Substitutions in a minibinder against a WGR domain-containing protein

Target, a WGR domain-containing protein or one domain of it: MRIISQDGMIDVPYEMIALHECDGKIRMNMAGDTGKGTVLAEYSTEAKARKAMEMLHEAYICFSAYKQMSKEQKKILVEVALENERKAIFGLFQFPADDEVEV

Starting binder, 80 residues: NLRPPTPSMLISHLKFLMDVYKEYGDDPAKIKEETLKFAKEQGVTVDESLPVIRELIKRVSGFPKVQAQFKEILKIVGGN

The two are predicted to dock like this:
């Protein structure tokens, strides 16, 4: 699954990064990187940052379940899914803007 | 007052219902057992899964064979 930063300028594979939240900032580190990490998103409150992390985990669960589906199951899902449900199965998640997160 | 299930709930339940019917379609006791195990893995009760199953039944009306399978599962796990 690809993670897109809040400003759209960074694109990273979810499976290859460690994510962490501190003081409303969501940062990533690549394997072996012990630095502070790269900011992927920044939120006005820690509660919003934690909600954004939950939204990311939800998207990953959707993508993981979709990948395990049979061809027939995928066909049915595409036909019956709402637009927001379809975004999750494409394997792209962009961190939402601060005003798009409600706690 | 029905709330729509989350995308992850819909996707996971769709996959589960098709899998359990394919594997155990002739075995209501096994369907009950597997549904309880699936609900536990999802962090919900079987009763909390029922609205998700009902929503999926509504959505798959264009697939009559699949809809019939899901209705049969609902009867088995939501009955009594």
């Amino acid at each position: 699954m690809r993670i897109i930063s809040q400003d759209g300028m960074i694109d990273v594979p979810y499976e290859m990064i460690a994510l962490h939240e501190c003081d409303g900032k969501i940062r990533m580190n690549m394997a072996g990187d012990t630095g502070k990490g790269t900011v992927l998103a920044e939120y006005s409150t820690e509660a919003k940052a934690r909600k954004a992390m939950e939204m990311l985990h939800e998207a990953y669960i959707c993508f993981s379940a979709y990948k395990q589906m049979s061809k027939e199951q995928k066909k049915i899902l595409v036909e019956v899914a709402l637009e927001n449900e379809r975004k999750a199965i494409f394997g792209l998640f962009q961190f939402p803007a601060d005003d798009e997160v409600e706690v | 007052n029905l709330r729509p299930p989350t995308p992850s709930m819909l996707i996971s339940h769709l996959k589960f219902l098709m899998d359990v019917y394919k594997e155990y379609g002739d075995d209501p006791a096994k369907i009950k057992e597997e549904t309880l195990k699936f609900a536990k893995e999802q962090g919900v009760t079987v009763d909390e899964s029922l609205p998700v199953i009902r929503e999926l039944i509504k959505r798959v009306s264009g697939f009559p064979k699949v809809q019939a399978q899901f209705k049969e599962i609902l009867k088995i796990v939501g009955g009594n």

The site was mostly helical, with nonpolar target residues (I61, C62, A65, M69, I76, L77, V80, I89) accompanied by polar ones (E58, Q73, E79, E85). Most starting contacts came from the binder's first helix, joined by its R59, F63 and V66. All structures and binding effects here were computed, and none was measured.

In the first design, S to E at position 8 and V to R at position 60 seemed to diminish predicted affinity sharply. Binder S8 had hydrogen-bonded to target E58, while binder V60 had grazed target I76 and V80. The variant could not be placed reliably, so repulsion between glutamates and a charge beside nonpolar surface were only possible causes.

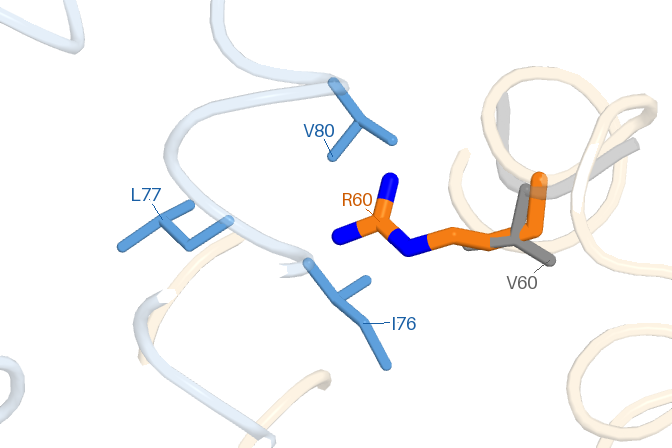
V to R at position 60, overlaid on the earlier pose, with the old side chain gray, the new one orange and target I76, L77 and V80 blue. Only one of the repeated predictions is pictured each time, with dashes for its possible hydrogen bonds; the text follows the consensus of the predictions, so the two can differ.

The variant with P to Y at position 7 and L to V at position 14 was predicted to lose affinity against the starting binder. Proline had touched target E85, and tyrosine also reached C62, L77, A81 and I89. Valine kept the leucine's contacts with target M69 and I76 but lost L77, which may have outweighed the ring's extra reach.

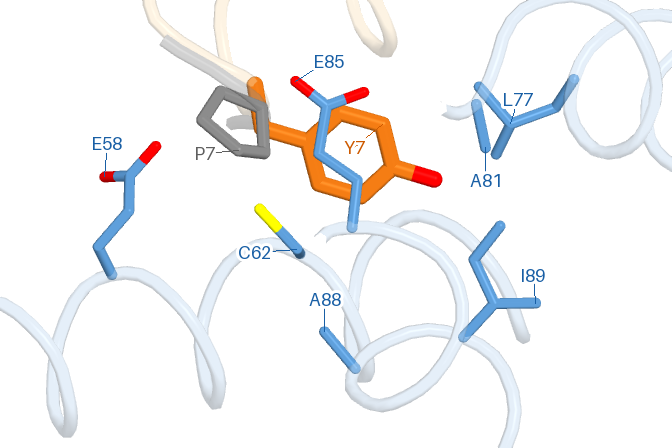
P to Y at position 7, with target C62, L77, A81, E85 and I89.

The computed effect of P to A at position 7 and I to N at position 11, judged against the starting binder, was reduced binding. Alanine still touched target E85. Asparagine bonded to the target's C62 backbone but lost the isoleucine's contact with A65, and binder L14 left target M69. A polar amide probably suited these nonpolar surroundings poorly.

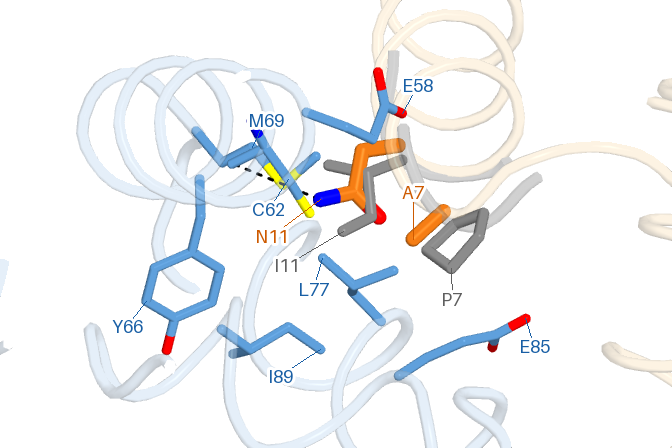
P to A at position 7 and I to N at position 11, with target C62, M69, L77 and E85.

Together, S to A at position 8 and I to F at position 11 appeared to enhance modelled affinity, giving the best design so far. Alanine lost the serine's side-chain hydrogen bond to target E58 but kept the backbone one. Phenylalanine retained target C62 and L77 and exchanged A65 and M69 for E85 and I89, perhaps filling that space better.

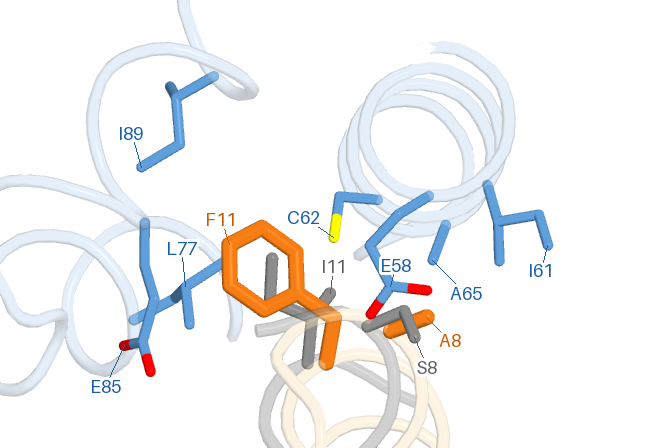
S to A at position 8 and I to F at position 11, with target E58, C62, L77 and I89.

A design with L to Q at position 14 and R to M at position 59 was expected to lose much affinity, and no dependable bound structure emerged. Binder L14 had rested against target I76 and L77. Binder R59, in the third helix, had formed a salt bridge with target E85 and a hydrogen bond to the V80 backbone, which methionine's side chain could not replace. Either substitution could have been responsible.

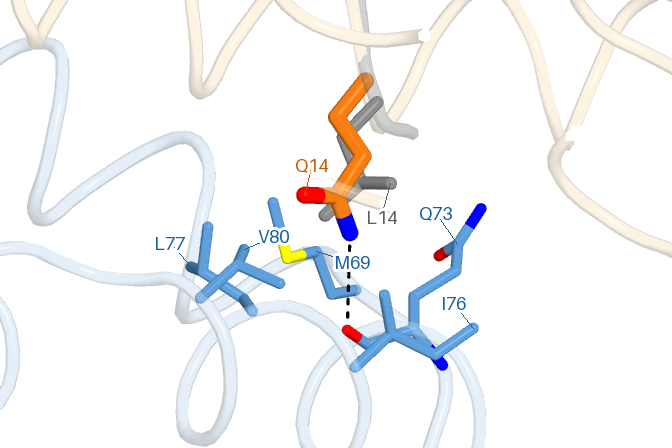
L to Q at position 14, with target M69, I76 and L77.

Against the best design so far, the predicted effect of P to K at position 4 and F to H at position 63 was neutral, and neither loop substitution was kept. Position 4 made no lasting contact either way. Histidine traded the phenylalanine's packing against target I76 and E79 for a hydrogen bond to E79, apparently an even exchange.

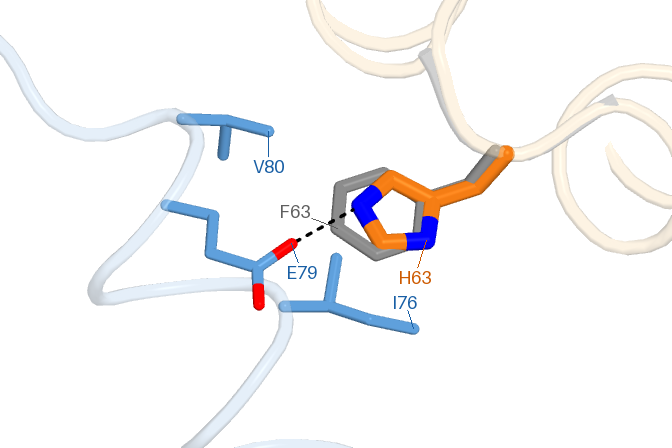
F to H at position 63, with target I76, E79 and V80.

Substituting D to E at position 19 and F to L at position 63 seemed to lower computed affinity. The longer acid preserved the hydrogen bond to target Q73, whereas leucine held target I76 but lost E79. That loss was a plausible cause, though the more flexible glutamate could also have carried a cost.

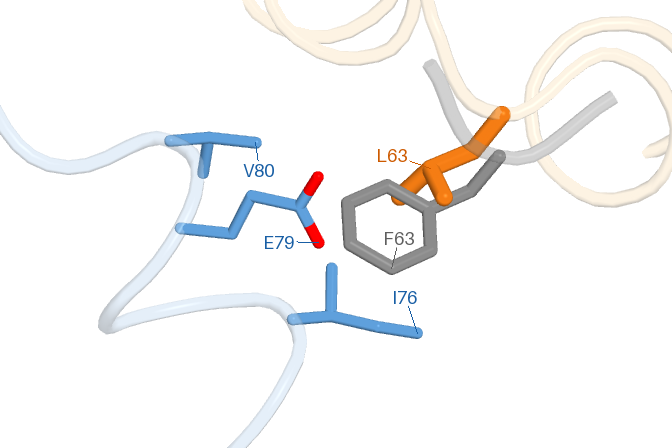
F to L at position 63, with target I76, E79 and V80.

The variant with A to S at position 8 and A to K at position 68 was predicted to keep the affinity of the best design so far, and was not adopted. Serine restored the side-chain bond to target E58, while binder position 68, in the fourth helix, still lacked a stable contact. The extra bond therefore looked dispensable.

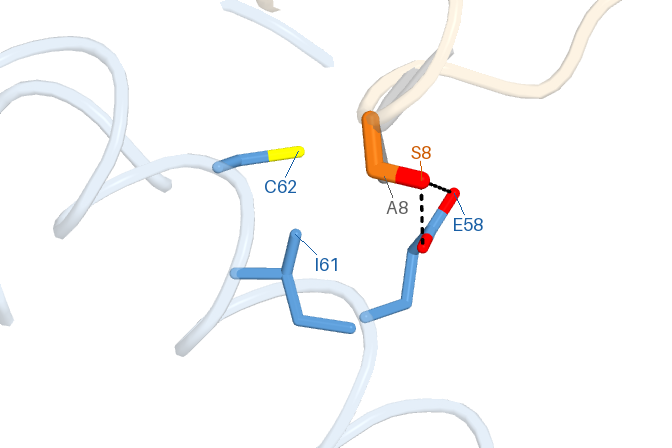
A to S at position 8, with target E58, I61 and C62.

The modelled effect of P to S at position 7 and S to I at position 12 was improved binding, and both were carried forward. Binder S7 added a hydrogen bond to target E85, which proline could not donate. Binder I12 lay against target I61, where serine had only brushed A65. Either could have helped. Meanwhile, binder F63 gained target V80, and binder L14 lost target I76.

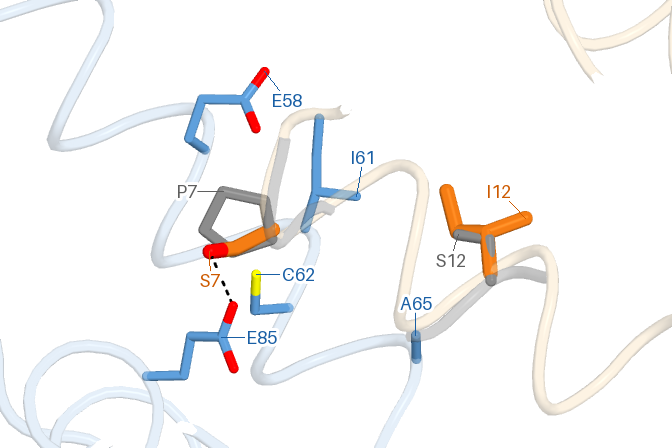
P to S at position 7 and S to I at position 12, with target I61, A65 and E85.

Next, F to W at position 11 and K to N at position 15 appeared to weaken predicted affinity greatly. Tryptophan kept the phenylalanine's partners and added target Y66 and A88. Asparagine hydrogen-bonded to target Q73, abandoning the lysine's contacts with Q68 and M69. The larger ring may have crowded the site, or the lysine's long chain may have been missed.

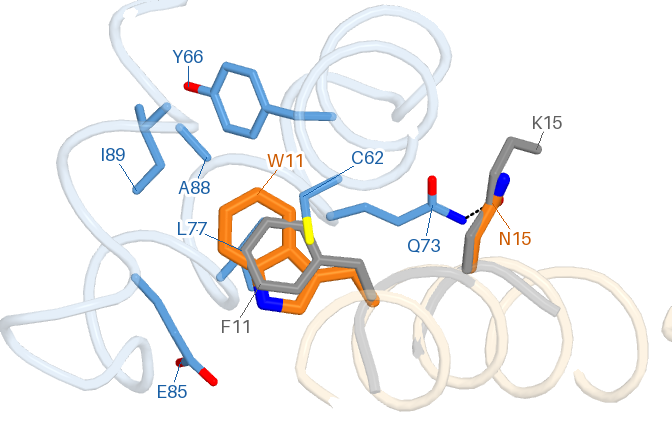
F to W at position 11 and K to N at position 15, with target Y66, Q73, L77 and A88.

A design carrying A to N at position 8 and F to M at position 11 was expected to bind far more weakly. Asparagine touched target C62, losing I61 and the backbone bond to E58. Methionine exchanged target E85 and I89 for A65 and Y66, and binder S7 lost its bond to target E85. This suggested that the start of the first helix had become poorly seated.

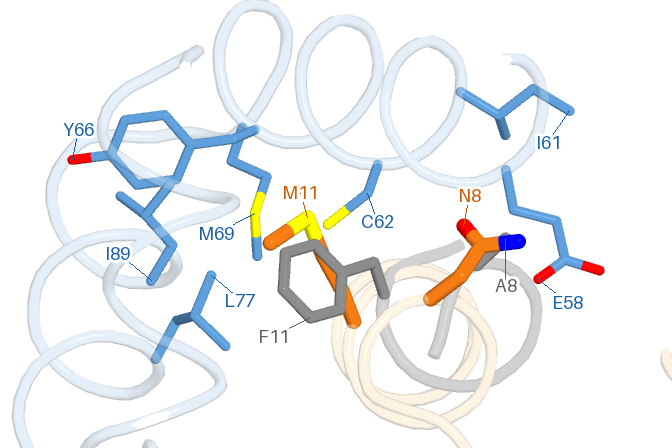
A to N at position 8 and F to M at position 11, with target E58, C62, Y66 and L77.

The computed effect of F to Y at position 11 and L to N at position 14, against the best design so far, was a large reduction in binding. Tyrosine bonded to the target's E85 backbone but lost I89, and asparagine only skimmed target L77, where leucine had packed. Added polarity probably made a poor replacement for nonpolar contact here.

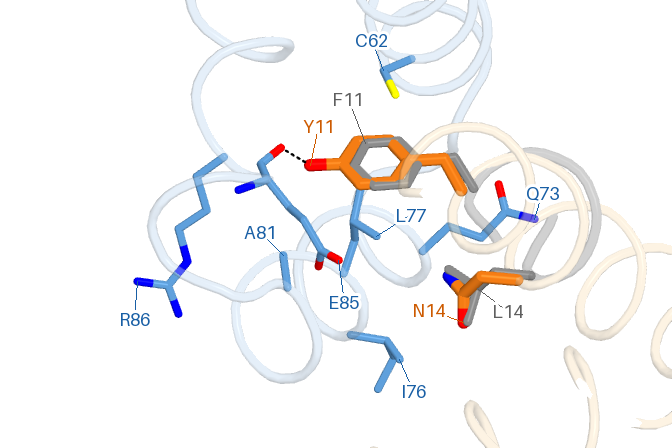
F to Y at position 11 and L to N at position 14, with target C62, I76, L77 and E85.

Combining F to I at position 11 with D to S at position 19 seemed to leave predicted affinity intact, and neither was retained. Isoleucine held target C62 and L77 without E85 or I89, while serine maintained the bond to Q73. Binder L14 regained target I76 and binder K15 made a backbone bond to target Q73, possibly compensating. A ring at position 11 thus looked optional in this setting.

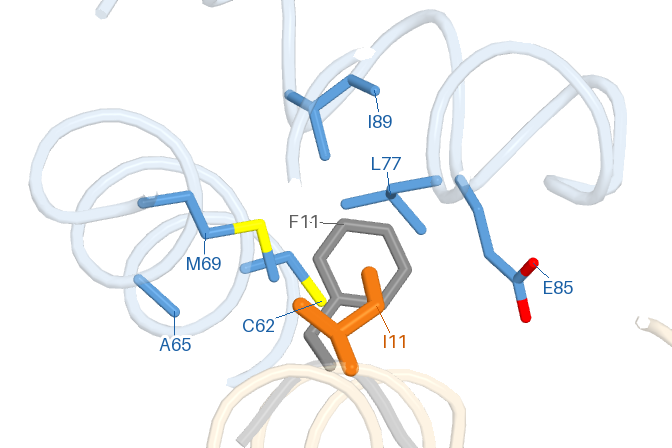
F to I at position 11, with target C62, L77, E85 and I89.

The variant with L to S at position 14 and V to M at position 66 was predicted to lose affinity. Methionine, in the fourth helix, touched target I76 as valine had. Serine scarcely reached the leucine's partner, target L77, and binder M18 lost target E72 and I76. A small polar residue at position 14 was the likelier liability.

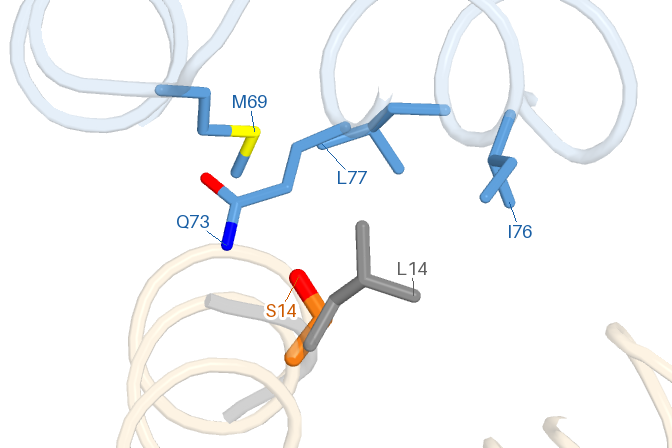
L to S at position 14, with target M69, I76 and L77.

For T to D at position 6 and F to I at position 63, the modelled effect on binding was neutral, and both were set aside. Aspartate, in the loop before the first helix, lost the threonine's hydrogen bond to target E58, though binder S7 gained a backbone bond there. Isoleucine lost target V80 but held I76 and E79, which apparently sufficed.

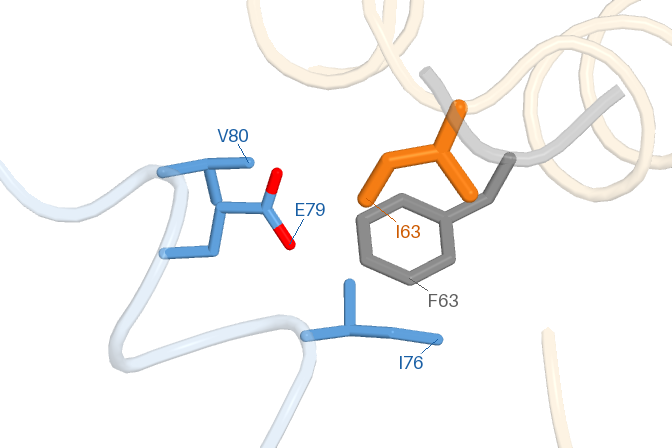
F to I at position 63, with target I76, E79 and V80.

Pairing L to F at position 14 with E to A at position 55 appeared to raise predicted affinity, and this became the best design so far. Leucine had touched only target L77, whereas phenylalanine also spanned M69, Q73 and I76, although binder M18 lost target E72 and I76. Position 55, in the third helix, had no persistent contact either way, so the broader ring was the likelier cause, though it was not tested alone.

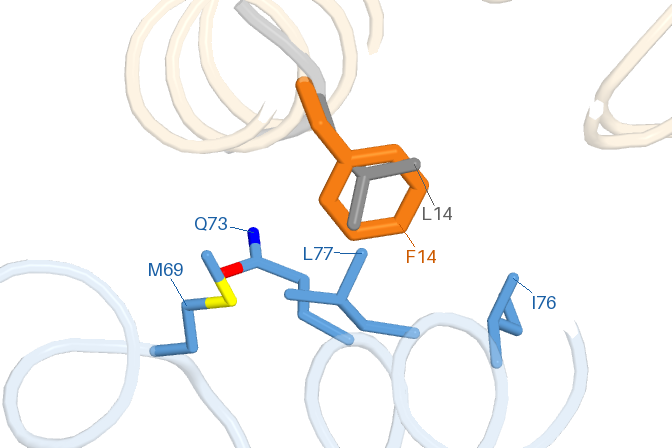
L to F at position 14, with target M69, Q73, I76 and L77.

A design with I to L at position 53 and F to H at position 63 was expected to match that affinity, and was not carried forward. Position 53, in the third helix, stayed without a regular target partner. Histidine kept target I76, lost V80 and hydrogen-bonded to E79, again suggesting that a polar bond could replace some packing.

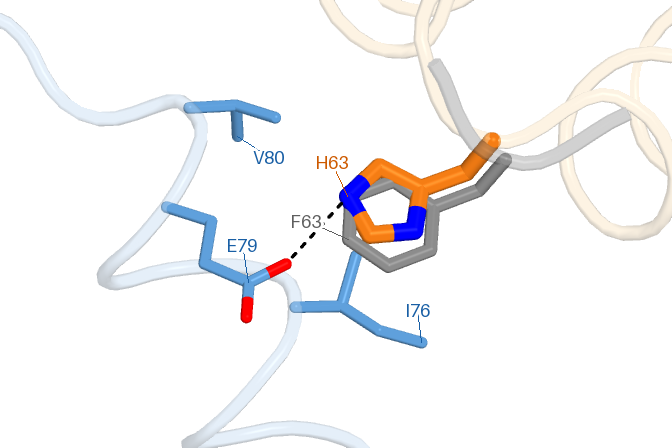
F to H at position 63, with target I76, E79 and V80.

The predicted effect of L to I at position 10 and F to P at position 11, judged against the best design so far, was a steep drop in binding. Isoleucine met target E85 more closely than leucine had, but proline lost target M69 and E85, and binder S7 lost its hydrogen bond to the latter. Lacking a backbone amide hydrogen, proline may also have distorted the helix.

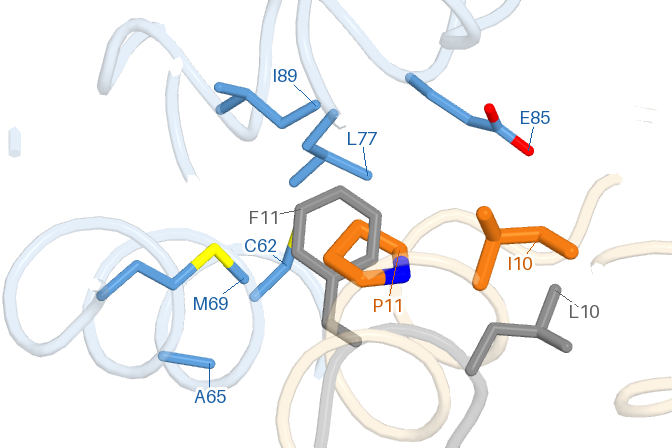
L to I at position 10 and F to P at position 11, with target C62, M69, L77 and E85.

The best design overall carried the new residues S7, A8, F11, I12, F14 and A55. It had a confidently modelled interface and was predicted to bind far better than the start.

Final binder: NLRPPTSAMLFIHFKFLMDVYKEYGDDPAKIKEETLKFAKEQGVTVDESLPVIRALIKRVSGFPKVQAQFKEILKIVGGN

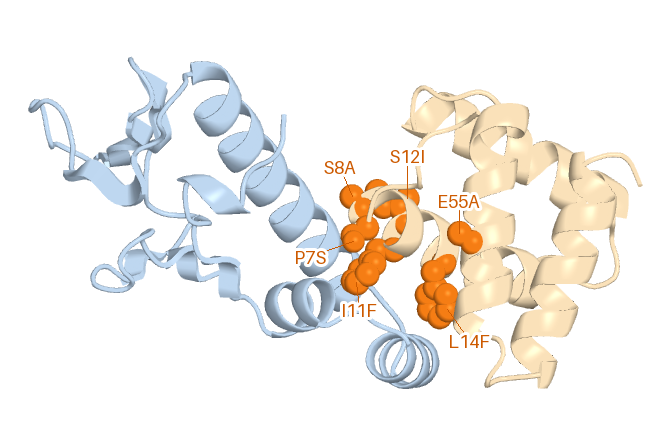
The final complex, with the target pale blue, the binder pale orange and side chains that differ from the start as orange spheres.

The predictions favored a first helix with well-fitted nonpolar side chains at binder positions 11 and 14, covering target C62, M69, I76, L77 and I89. Phenylalanine served at both, with isoleucine also tolerated at 11. Nearby, they favored binder S7 bonding to target E85, alanine or serine at position 8 holding the backbone bond to target E58, and binder I12 against target I61. Binder K15 against target Q68 and M69, and binder R59 paired with target E85, looked worth preserving. Binder position 63 accepted phenylalanine, histidine or isoleucine, all of which reached target E79.

Because substitutions came in pairs, individual blame remained an inference. With that limit, the predictions favored avoiding small or polar residues at binder position 14, glutamate or asparagine at 8, and asparagine, tyrosine, tryptophan, methionine or proline at 11.